# Side-chain substitutions in a nanobody directed at a DUF4307 protein

## The target and its site

The target was a DUF4307 domain-containing protein from Nesterenkonia, and the sequence used may represent a single domain. The site lay on a set of strands and adjoining loops, where nonpolar side chains mixed with charged ones. The binder was a 116-residue nanobody (VHH), numbered sequentially along its chain and not by an antibody scheme. All structures and binding outcomes were computational estimates, and none was measured.

Target sequence: MLALGAMVYFTVGNAVGQITHNDVGYTIISDTEATVDFEVSKDRDVTVQCMIHVLDNSYAVVGARVITIGPHEGSEPGDRSEYYRTELRTESRGVTGVVDSCWDIE

Starting nanobody: EVQLVESGGGQVETGGSLRLSCQASGSTSSIEMMAWFRQRPGKEREFVATIAISDDKTTYGSSVKGRFTISRDNAKSTVYLQMNSLKPEDTAVYYCYAELRFGFSWGQGTQVTVSS

Modelled complex:
């Protein structure tokens, strides 16, 4: 795994009350469907929303979805990070998937 | 396909109120969620509020909670944003967003300007 992964790990551990996200990967399934994999770091009892984009080769957004991430228990003491996957329908074939932004909600 | 048209923007003094409207047309039965986002000068677009169509559950960004209220009129396919206690930092272009079963749509935006 690349050094970027290690950077994300250390940065996330100090952000009390902050929400951060990291793009992990994506799969372009067809001309109308893609998945996006990402990591979100937050306080475990907070609910957040993230806007997910799939872009085409001209950087136009061809898929968009707001997902809701509720509270979680985590797998280790002090864990604030969890891995997520979402599926998106796209208006045309995408070439990349990213997390555009995340925010807390109440 | 769904088209969204925002209205109700304008200029108001600090502490004032405005009500934005977003009229949806087209295949509106496919809408699953509607939301407001805004883009402040020199900033990236940020979340303001959402409303889920199935149960009218609402969510708000932390900077507007307690001051803004999202609501809708199901019969008219219209979503509203009541903005109270406005501050200069609320000055932005406000965009309506709809998430559909297959697809999404953005409005063209309406300008809100809050003067000191």
């Amino acid at each position: 795994m690349l050094a970027l992964g290690a950077m994300v790990y250390f940065t996330v551990g100090n952000a009390v009350g902050q929400i951060t996200h990291n793009d992990v990967g994506y799969t372009i399934i067809s001309d109308t469907e893609a998945t996006v994999d990402f990591e979100v770091s937050k306080d475990r009892d907070v609910t957040v929303q993230c806007m997910i984009h799939v872009l085409d080769n001209s950087y136009a957004v061809v898929g968009a979805r707001v997902i809701t991430i509720g509270p979680h228990e985590g797998s280790e003491p002090g864990d604030r990070s969890e891995y997520y996957r979402t599926e998106l329908r796209t208006e045309s074939r995408g070439v990349t998937g990213v997390v555009d932004s995340c925010w807390d909600i109440e | 396909e769904v088209q969204l048209v925002e209205s109700g923007g304008g200029q108001v003094e600090t502490g004032g109120s405005l009500r934005l409207s977003c009229q949806a047309s087209g295949s509106t039965s496919s809408i699953e969620m509607m939301a407001w986002f805004r883009q402040r000068p020199g900033k990236e677009r940020e979340f303001v509020a959402t409303i889920a169509i199935s149960d009218d559950k609402t969510t708000y960004g932390s900077s507007v909670k307690g001051r803004f209220t999202i609501s809708r009129d199901n019969a008219k396919s219209t979503v509203y944003l009541q903005m109270n206690s406005l501050k200069p930092e609320d000055t932005a272009v406000y965009y309506c967003y709809a998430e559909l079963r297959f697809g999404f749509s953005w409005g063209q935006g309406t300008q809100v300007t809050v003067s000191s």

In the starting model, the binder's CDR3 lay along target residues Val61 to Val66 and reached Arg89 and Glu91. Framework aromatics Phe37, Phe47 and Trp106 together covered target Met51, Trp103 and Ile105, and framework Lys65 formed a salt bridge with target Glu106. In CDR2, Thr59 hydrogen-bonded to target Gln49 and touched Ile105.

Each variant was built on the current lead, the best design up to that point, and compared with it. Substitutions always refer to the binder.

## CDR1 at target Val66

The first variant, M33F, put a rigid aromatic ring in place of the flexible CDR1 methionine that rested on target Val66. After M33F, the binder was predicted to bind more loosely. No reliable pose emerged, so the new contacts were unknown. The ring may have been hard to accommodate in the starting interface.

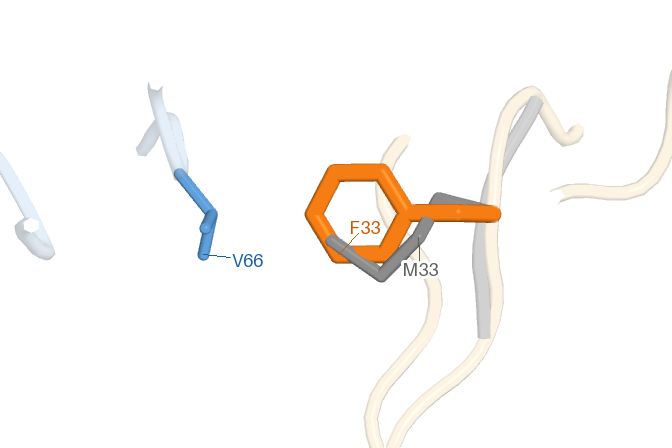
M33F beside target Val66, overlaid on the lead's pose, with the old side chain in gray, the new one in orange and target residues in blue. The close-ups each come from a single predicted structure, whose polar contacts are dashed; the text counts only contacts that most of the models share.

M33V exchanged the same methionine for a short, branched side chain. For this variant, predicted binding to the target deteriorated, and the complex could not be modelled with confidence. Valine is also nonpolar, but it may have lacked the reach to cover target Val66.

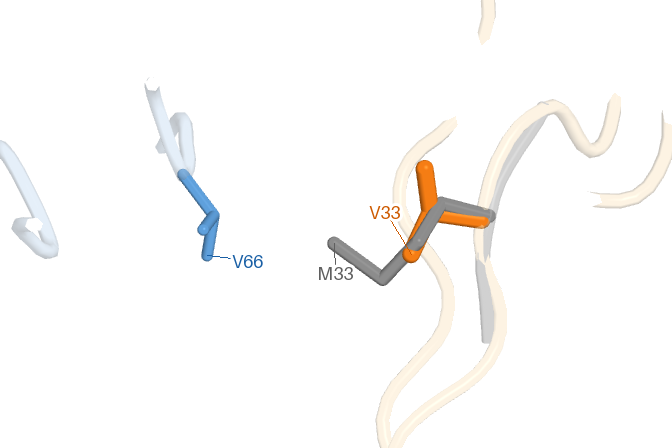
M33V overlaid on the lead's pose, next to target Val66.

## CDR3 along the Val62–Val66 strand

Binder Phe104 lay across target Val61, Val62, Gly63 and Ala64 and also touched Glu91. F104Y added a hydroxyl to its ring. With F104Y, the binder was expected to bind less avidly, and its placement became uncertain. A buried hydroxyl needs both room and a hydrogen-bond partner, and this mostly nonpolar patch may have offered neither.

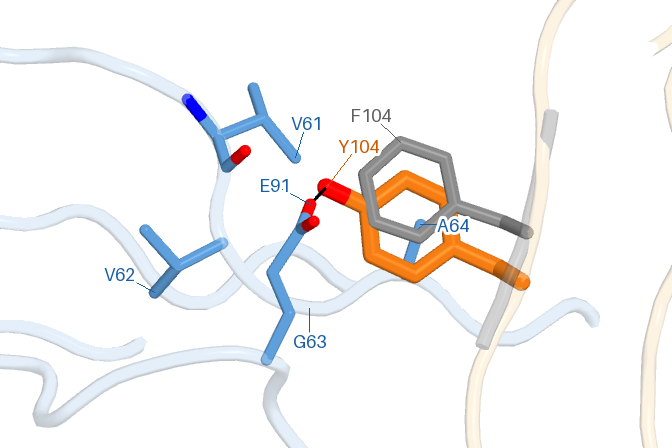
F104Y with target Val61 to Ala64 and Glu91.

F104H placed a smaller, more polar ring at the same position. Owing to F104H, the complex was predicted to weaken, and no dependable pose was found. A flat ring alone was apparently insufficient, perhaps because histidine's nitrogens are costly to remove from water.

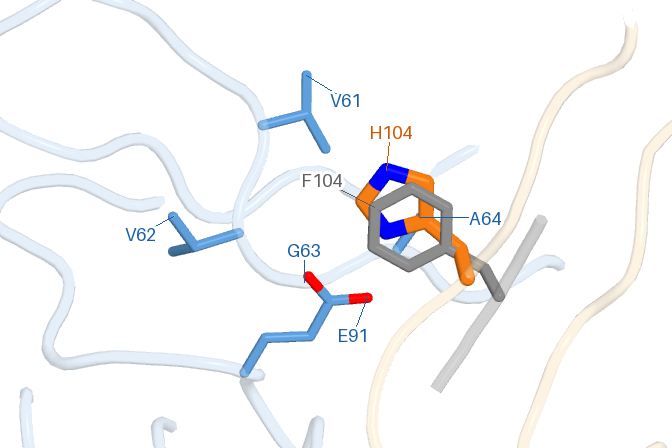
F104H among target Val61, Val62, Gly63, Ala64 and Glu91.

F104R replaced the phenyl ring with a long, positively charged side chain. After F104R, the binder was predicted to bind more loosely, without a well-defined position on the target. Any attraction to target Glu91 presumably failed to repay the loss of nonpolar packing.

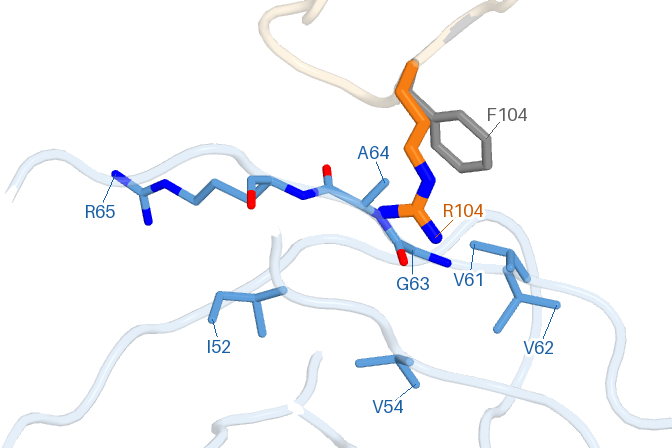
F104R overlaid on the lead's pose, with target Ile52, Val54 and Val61 to Arg65.

E99R+F102G+F104Y altered CDR3 more widely. Binder Glu99 had lain against target Arg65 and hydrogen-bonded to the backbone of Val66, Phe102 had rested on target Arg89, and Phe104 had covered the Val61–Ala64 patch. For this variant, computed binding deteriorated, and modelling gave no trustworthy arrangement. F104Y had been unfavorable alone, so the effects of the charge reversal and the glycine could not be judged.

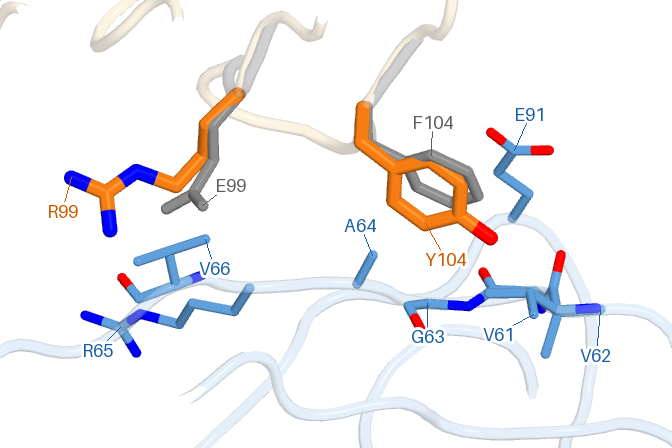
F104Y and E99R overlaid on the lead's pose, with target Val61 to Val66 and Glu91.

Y97M removed the aromatic ring of binder Tyr97, which spanned target Met51 and Val66. With Y97M, the binder was expected to bind less avidly, and no convincing pose resulted. A narrow, flexible methionine plausibly covered these nonpolar residues less well than a broad ring.

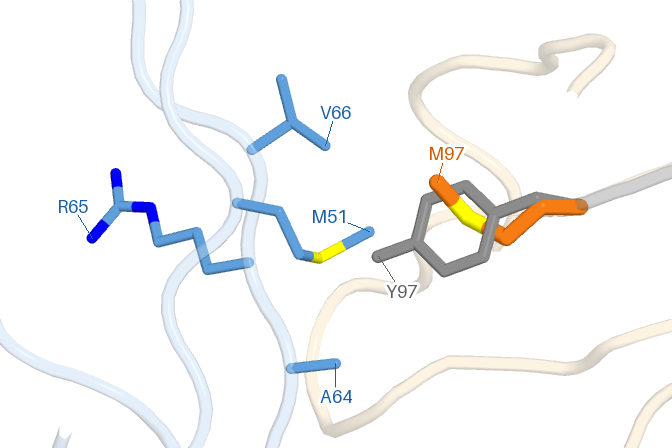
Y97M overlaid on the lead's pose, with target Met51, Ala64, Arg65 and Val66.

E99I substituted a branched hydrocarbon for the glutamate that met target Arg65 and the Val66 backbone. Owing to E99I, the modelled complex weakened, and its geometry was left unresolved. Isoleucine offers neither a side-chain hydrogen bond nor a negative charge to complement the arginine, and either loss could have mattered.

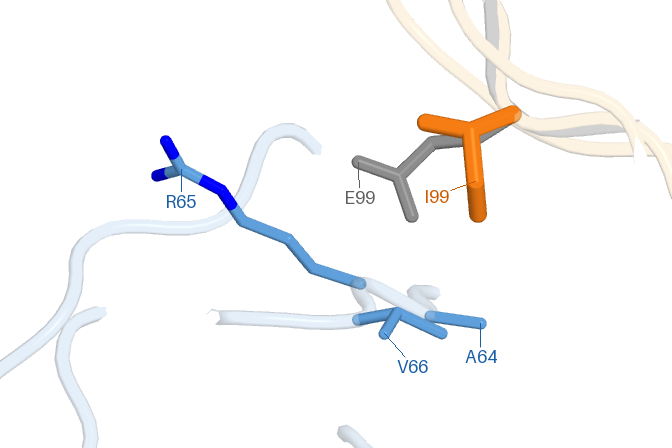
E99I overlaid on the lead's pose, beside target Ala64, Arg65 and Val66.

E99W put a large indole in place of that glutamate. After E99W, the binder was predicted to bind more loosely, again with no reliable pose. Tryptophan can stack on arginine, but the results with both replacements suggested that this spot suited a carboxylate better than added nonpolar surface. The starting design remained the current lead.

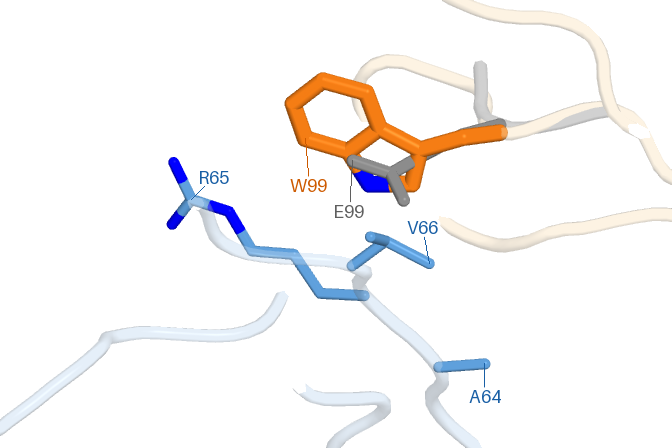
E99W overlaid on the lead's pose, beside target Ala64 to Val66.

## CDR2 and CDR1 near Gln49, Val66 and Ile105

T50S removed a methyl group but kept the hydroxyl of CDR2 Thr50, which only grazed target Gln49. For the T50S variant, predicted binding improved, and it became the current lead. Ser50 touched Gln49 just as lightly. Elsewhere, binder Tyr60 gained a backbone-to-backbone hydrogen bond with target Glu106, while Phe104 lost contact with target Glu91. The smaller residue may have let the binder settle differently, since the local contact did not explain the gain.

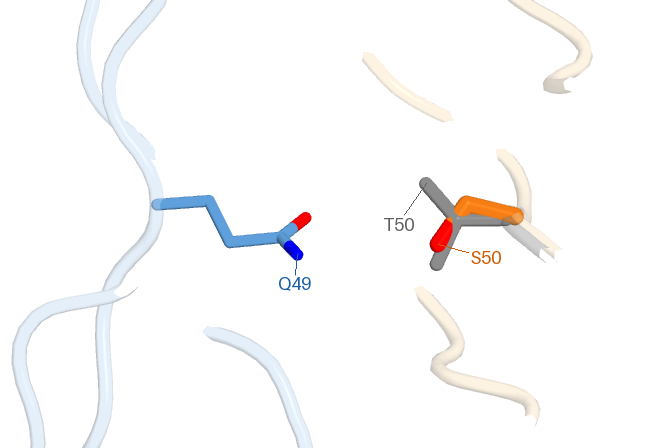
T50S near target Gln49, with the previous binder overlaid on the new pose.

T59N introduced an amide at CDR2 Thr59, which in this lead rested on target Ile105 without its earlier hydrogen bond to Gln49. With T59N, the binder was expected to bind more avidly, and the substitution was carried forward. Asn59 also lay against Ile105 and formed no new hydrogen bond to the target, so the contacts left the advantage unexplained.

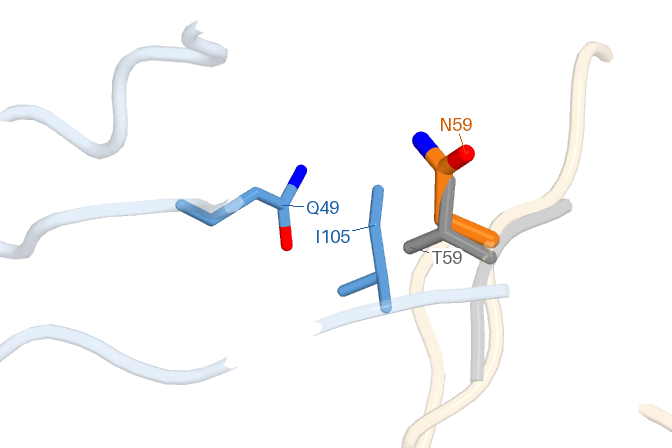
T59N with target Gln49 and Ile105.

M33F was then tested in the lead carrying T50S+T59N, where Met33 still touched target Val66. Owing to M33F, the complex was predicted to strengthen, and this variant became the current lead. Phe33 kept the Val66 contact, although a hydrogen bond between binder Ser62 and target Asp104 disappeared. The same substitution had been unfavorable in the starting design. One or both CDR2 changes may therefore have created a setting in which the ring fitted against the valine.

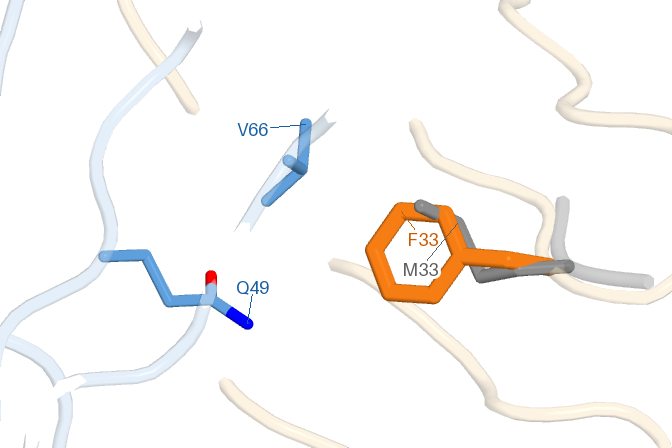
M33F with target Gln49 and Val66.

## The CDR loops across the site, from Arg89 to Gln49

F102V shortened the CDR3 side chain that rested on target Arg89. After F102V, the binder was predicted to bind about as before, and the lead was unchanged. Val102 only brushed target Arg89 and Thr90, and binder Lys65 lost a hydrogen bond to the backbone of target Glu106. The ring at position 102 thus seemed to contribute little, unlike the one at 104.

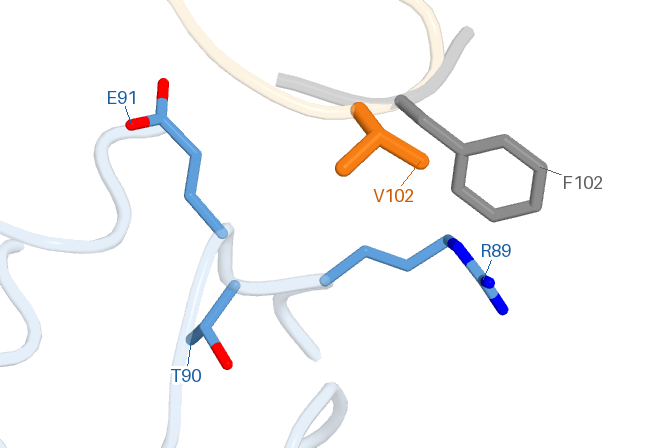
F102V with target Arg89, Thr90 and Glu91.

S50A removed the hydroxyl from binder Ser50, which made only marginal contact with target Gln49. For the S50A variant, computed binding deteriorated sharply, and no credible pose remained. So light a contact could not account for so large a loss. Because threonine and serine both supported a pose, the hydroxyl may have helped organize the binder's own surface.

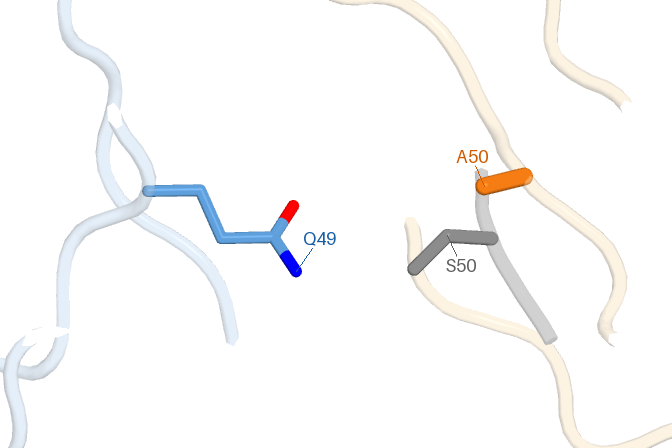
S50A near target Gln49.

Y97F+E99M+F104R changed the CDR3 residues lining the strand. In this lead, Tyr97 touched target Met51 and Ala64, Glu99 met Arg65 and the Val66 backbone, and Phe104 covered Val61 to Ala64. With these substitutions, the binder was expected to bind far less avidly, and it could not be placed with confidence. The result agreed with the earlier losses at positions 99 and 104, but did not show whether Tyr97 needed its hydroxyl.

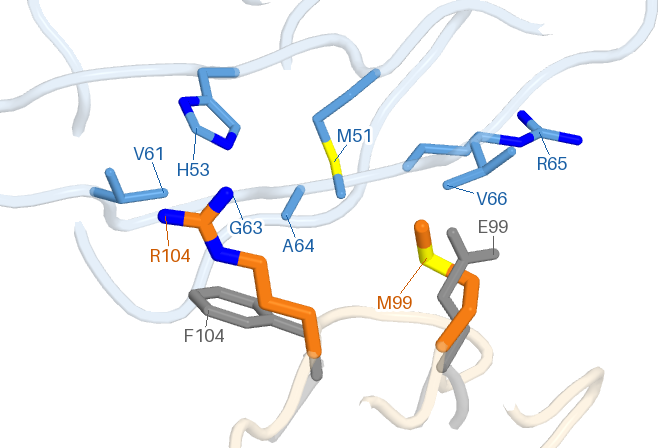
F104R and E99M overlaid on the lead's pose, with target Met51, His53, Val61 and Gly63 to Val66.

F33W enlarged the CDR1 ring that lay on target Val66. Owing to F33W, the complex was predicted to weaken greatly, and no dependable pose was obtained. Together with the earlier variants, this suggested a narrow size range at position 33, with valine too short, tryptophan too bulky and phenylalanine fitting only in suitable surroundings.

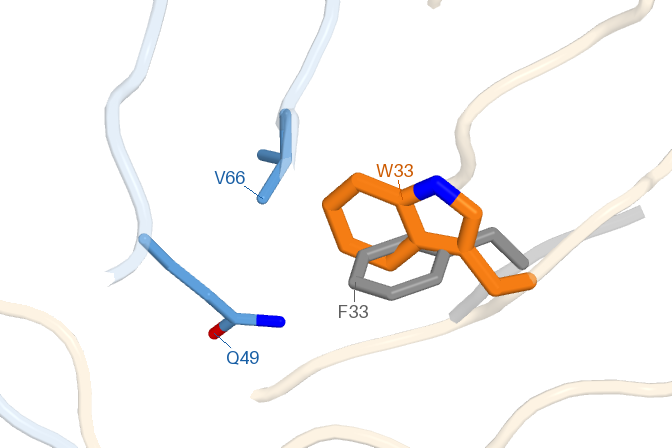
F33W overlaid on the lead's pose, with target Gln49 and Val66.

F104I replaced the ring over target Val61 to Ala64 with a branched aliphatic side chain. After F104I, the binder was predicted to bind much more loosely, and its position was undetermined. Nonpolar character alone was therefore apparently insufficient. Target Gly63 has no side chain and Ala64 only a methyl, which may leave a shallow surface best matched by a flat, nonpolar ring.

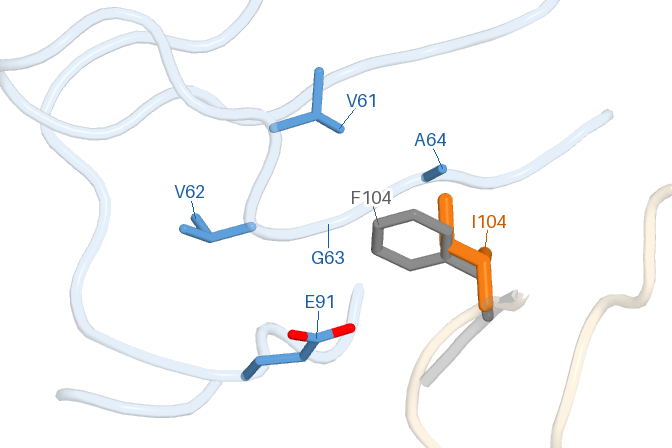
F104I overlaid on the lead's pose, with target Val61 to Ala64 and Glu91.

R101D reversed the charge of binder Arg101, which scarcely reached target Arg89. For the R101D variant, predicted binding persisted about unchanged, and the lead was retained. Asp101 stayed at the fringe of Arg89, while binder Phe102 gained a contact with target Thr32. The opposite charges were presumably too distant or too exposed to water to help.

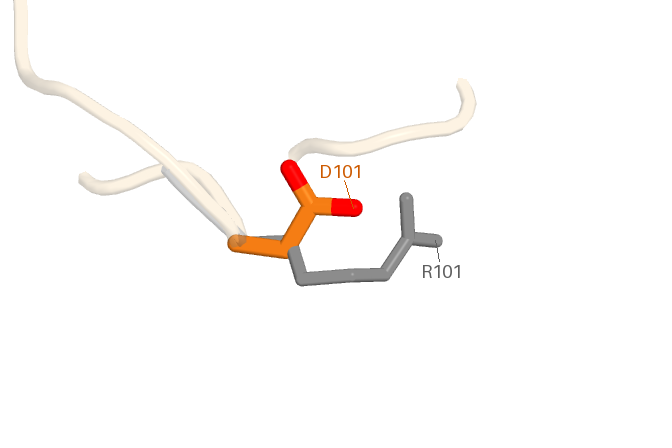
R101D, with no target residue near enough to be drawn.

A52D+R101D+G103P combined that charge reversal with substitutions at CDR2 Ala52 and CDR3 Gly103, neither of which had a persistent target contact. With this combination, the binder was expected to bind more avidly, and it became the current lead. Pro103 lay against target Arg89, Thr90 and Glu91, while binder Phe102 left Arg89. Asp52 made no lasting contact, and Asp101 remained peripheral. Proline could have added packing and stiffened the loop, but neither it nor A52D was tested alone, so the gain could be assigned only to the combination.

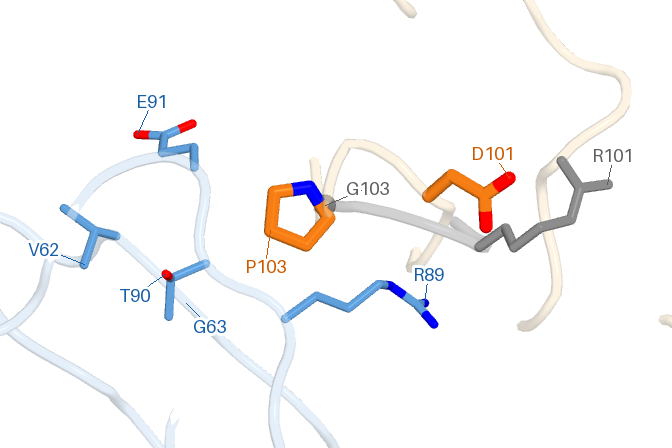
G103P and R101D with target Val62, Gly63, Arg89, Thr90 and Glu91.

## The resulting interface

The best design overall carried M33F+T50S+A52D+T59N+R101D+G103P. It was predicted to bind far better than the starting nanobody, although its modelled interface was only moderately confident. In that model, target Arg89 also formed a salt bridge with binder Glu32 and a hydrogen bond with the backbone of binder Leu100.

Final nanobody: EVQLVESGGGQVETGGSLRLSCQASGSTSSIEFMAWFRQRPGKEREFVASIDISDDKTNYGSSVKGRFTISRDNAKSTVYLQMNSLKPEDTAVYYCYAELDFPFSWGQGTQVTVSS

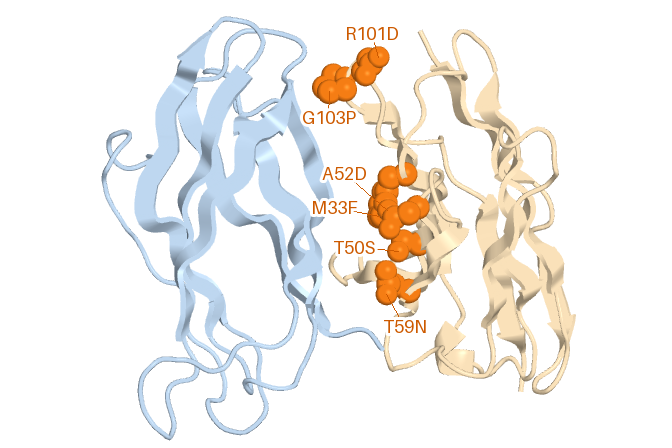
The whole final complex, with the target in pale blue, the binder in pale orange and side chains that differ from the start as orange spheres.

## What the predictions favored

The predictions favored a binder that covered the target's Val61–Val66 stretch with closely matched side chains. These were phenylalanine at 104 over Val61 to Ala64, tyrosine at 97 against Met51 and Ala64, and glutamate at 99 beside Arg65 and the Val66 backbone. Phenylalanine at 33 suited target Val66, but only once the CDR2 substitutions were present.

In CDR2, the models preferred a small hydroxyl-bearing serine at 50 and asparagine at 59, next to target Ile105. Proline at 103, against target Arg89 to Glu91, was favored as part of a combination with aspartates at 52 and 101. Positions 101 and 102 tolerated the single changes tried. Binder Phe37, Phe47, Trp106 and Lys65 contacted target Met51, Trp103, Ile105 and Glu106 in both the starting and final models, but were never varied.

The predictions argued against polar, charged or branched replacements for binder Phe104, nonpolar replacements for Glu99, methionine at 97, valine or tryptophan at 33, and loss of the hydroxyl at 50.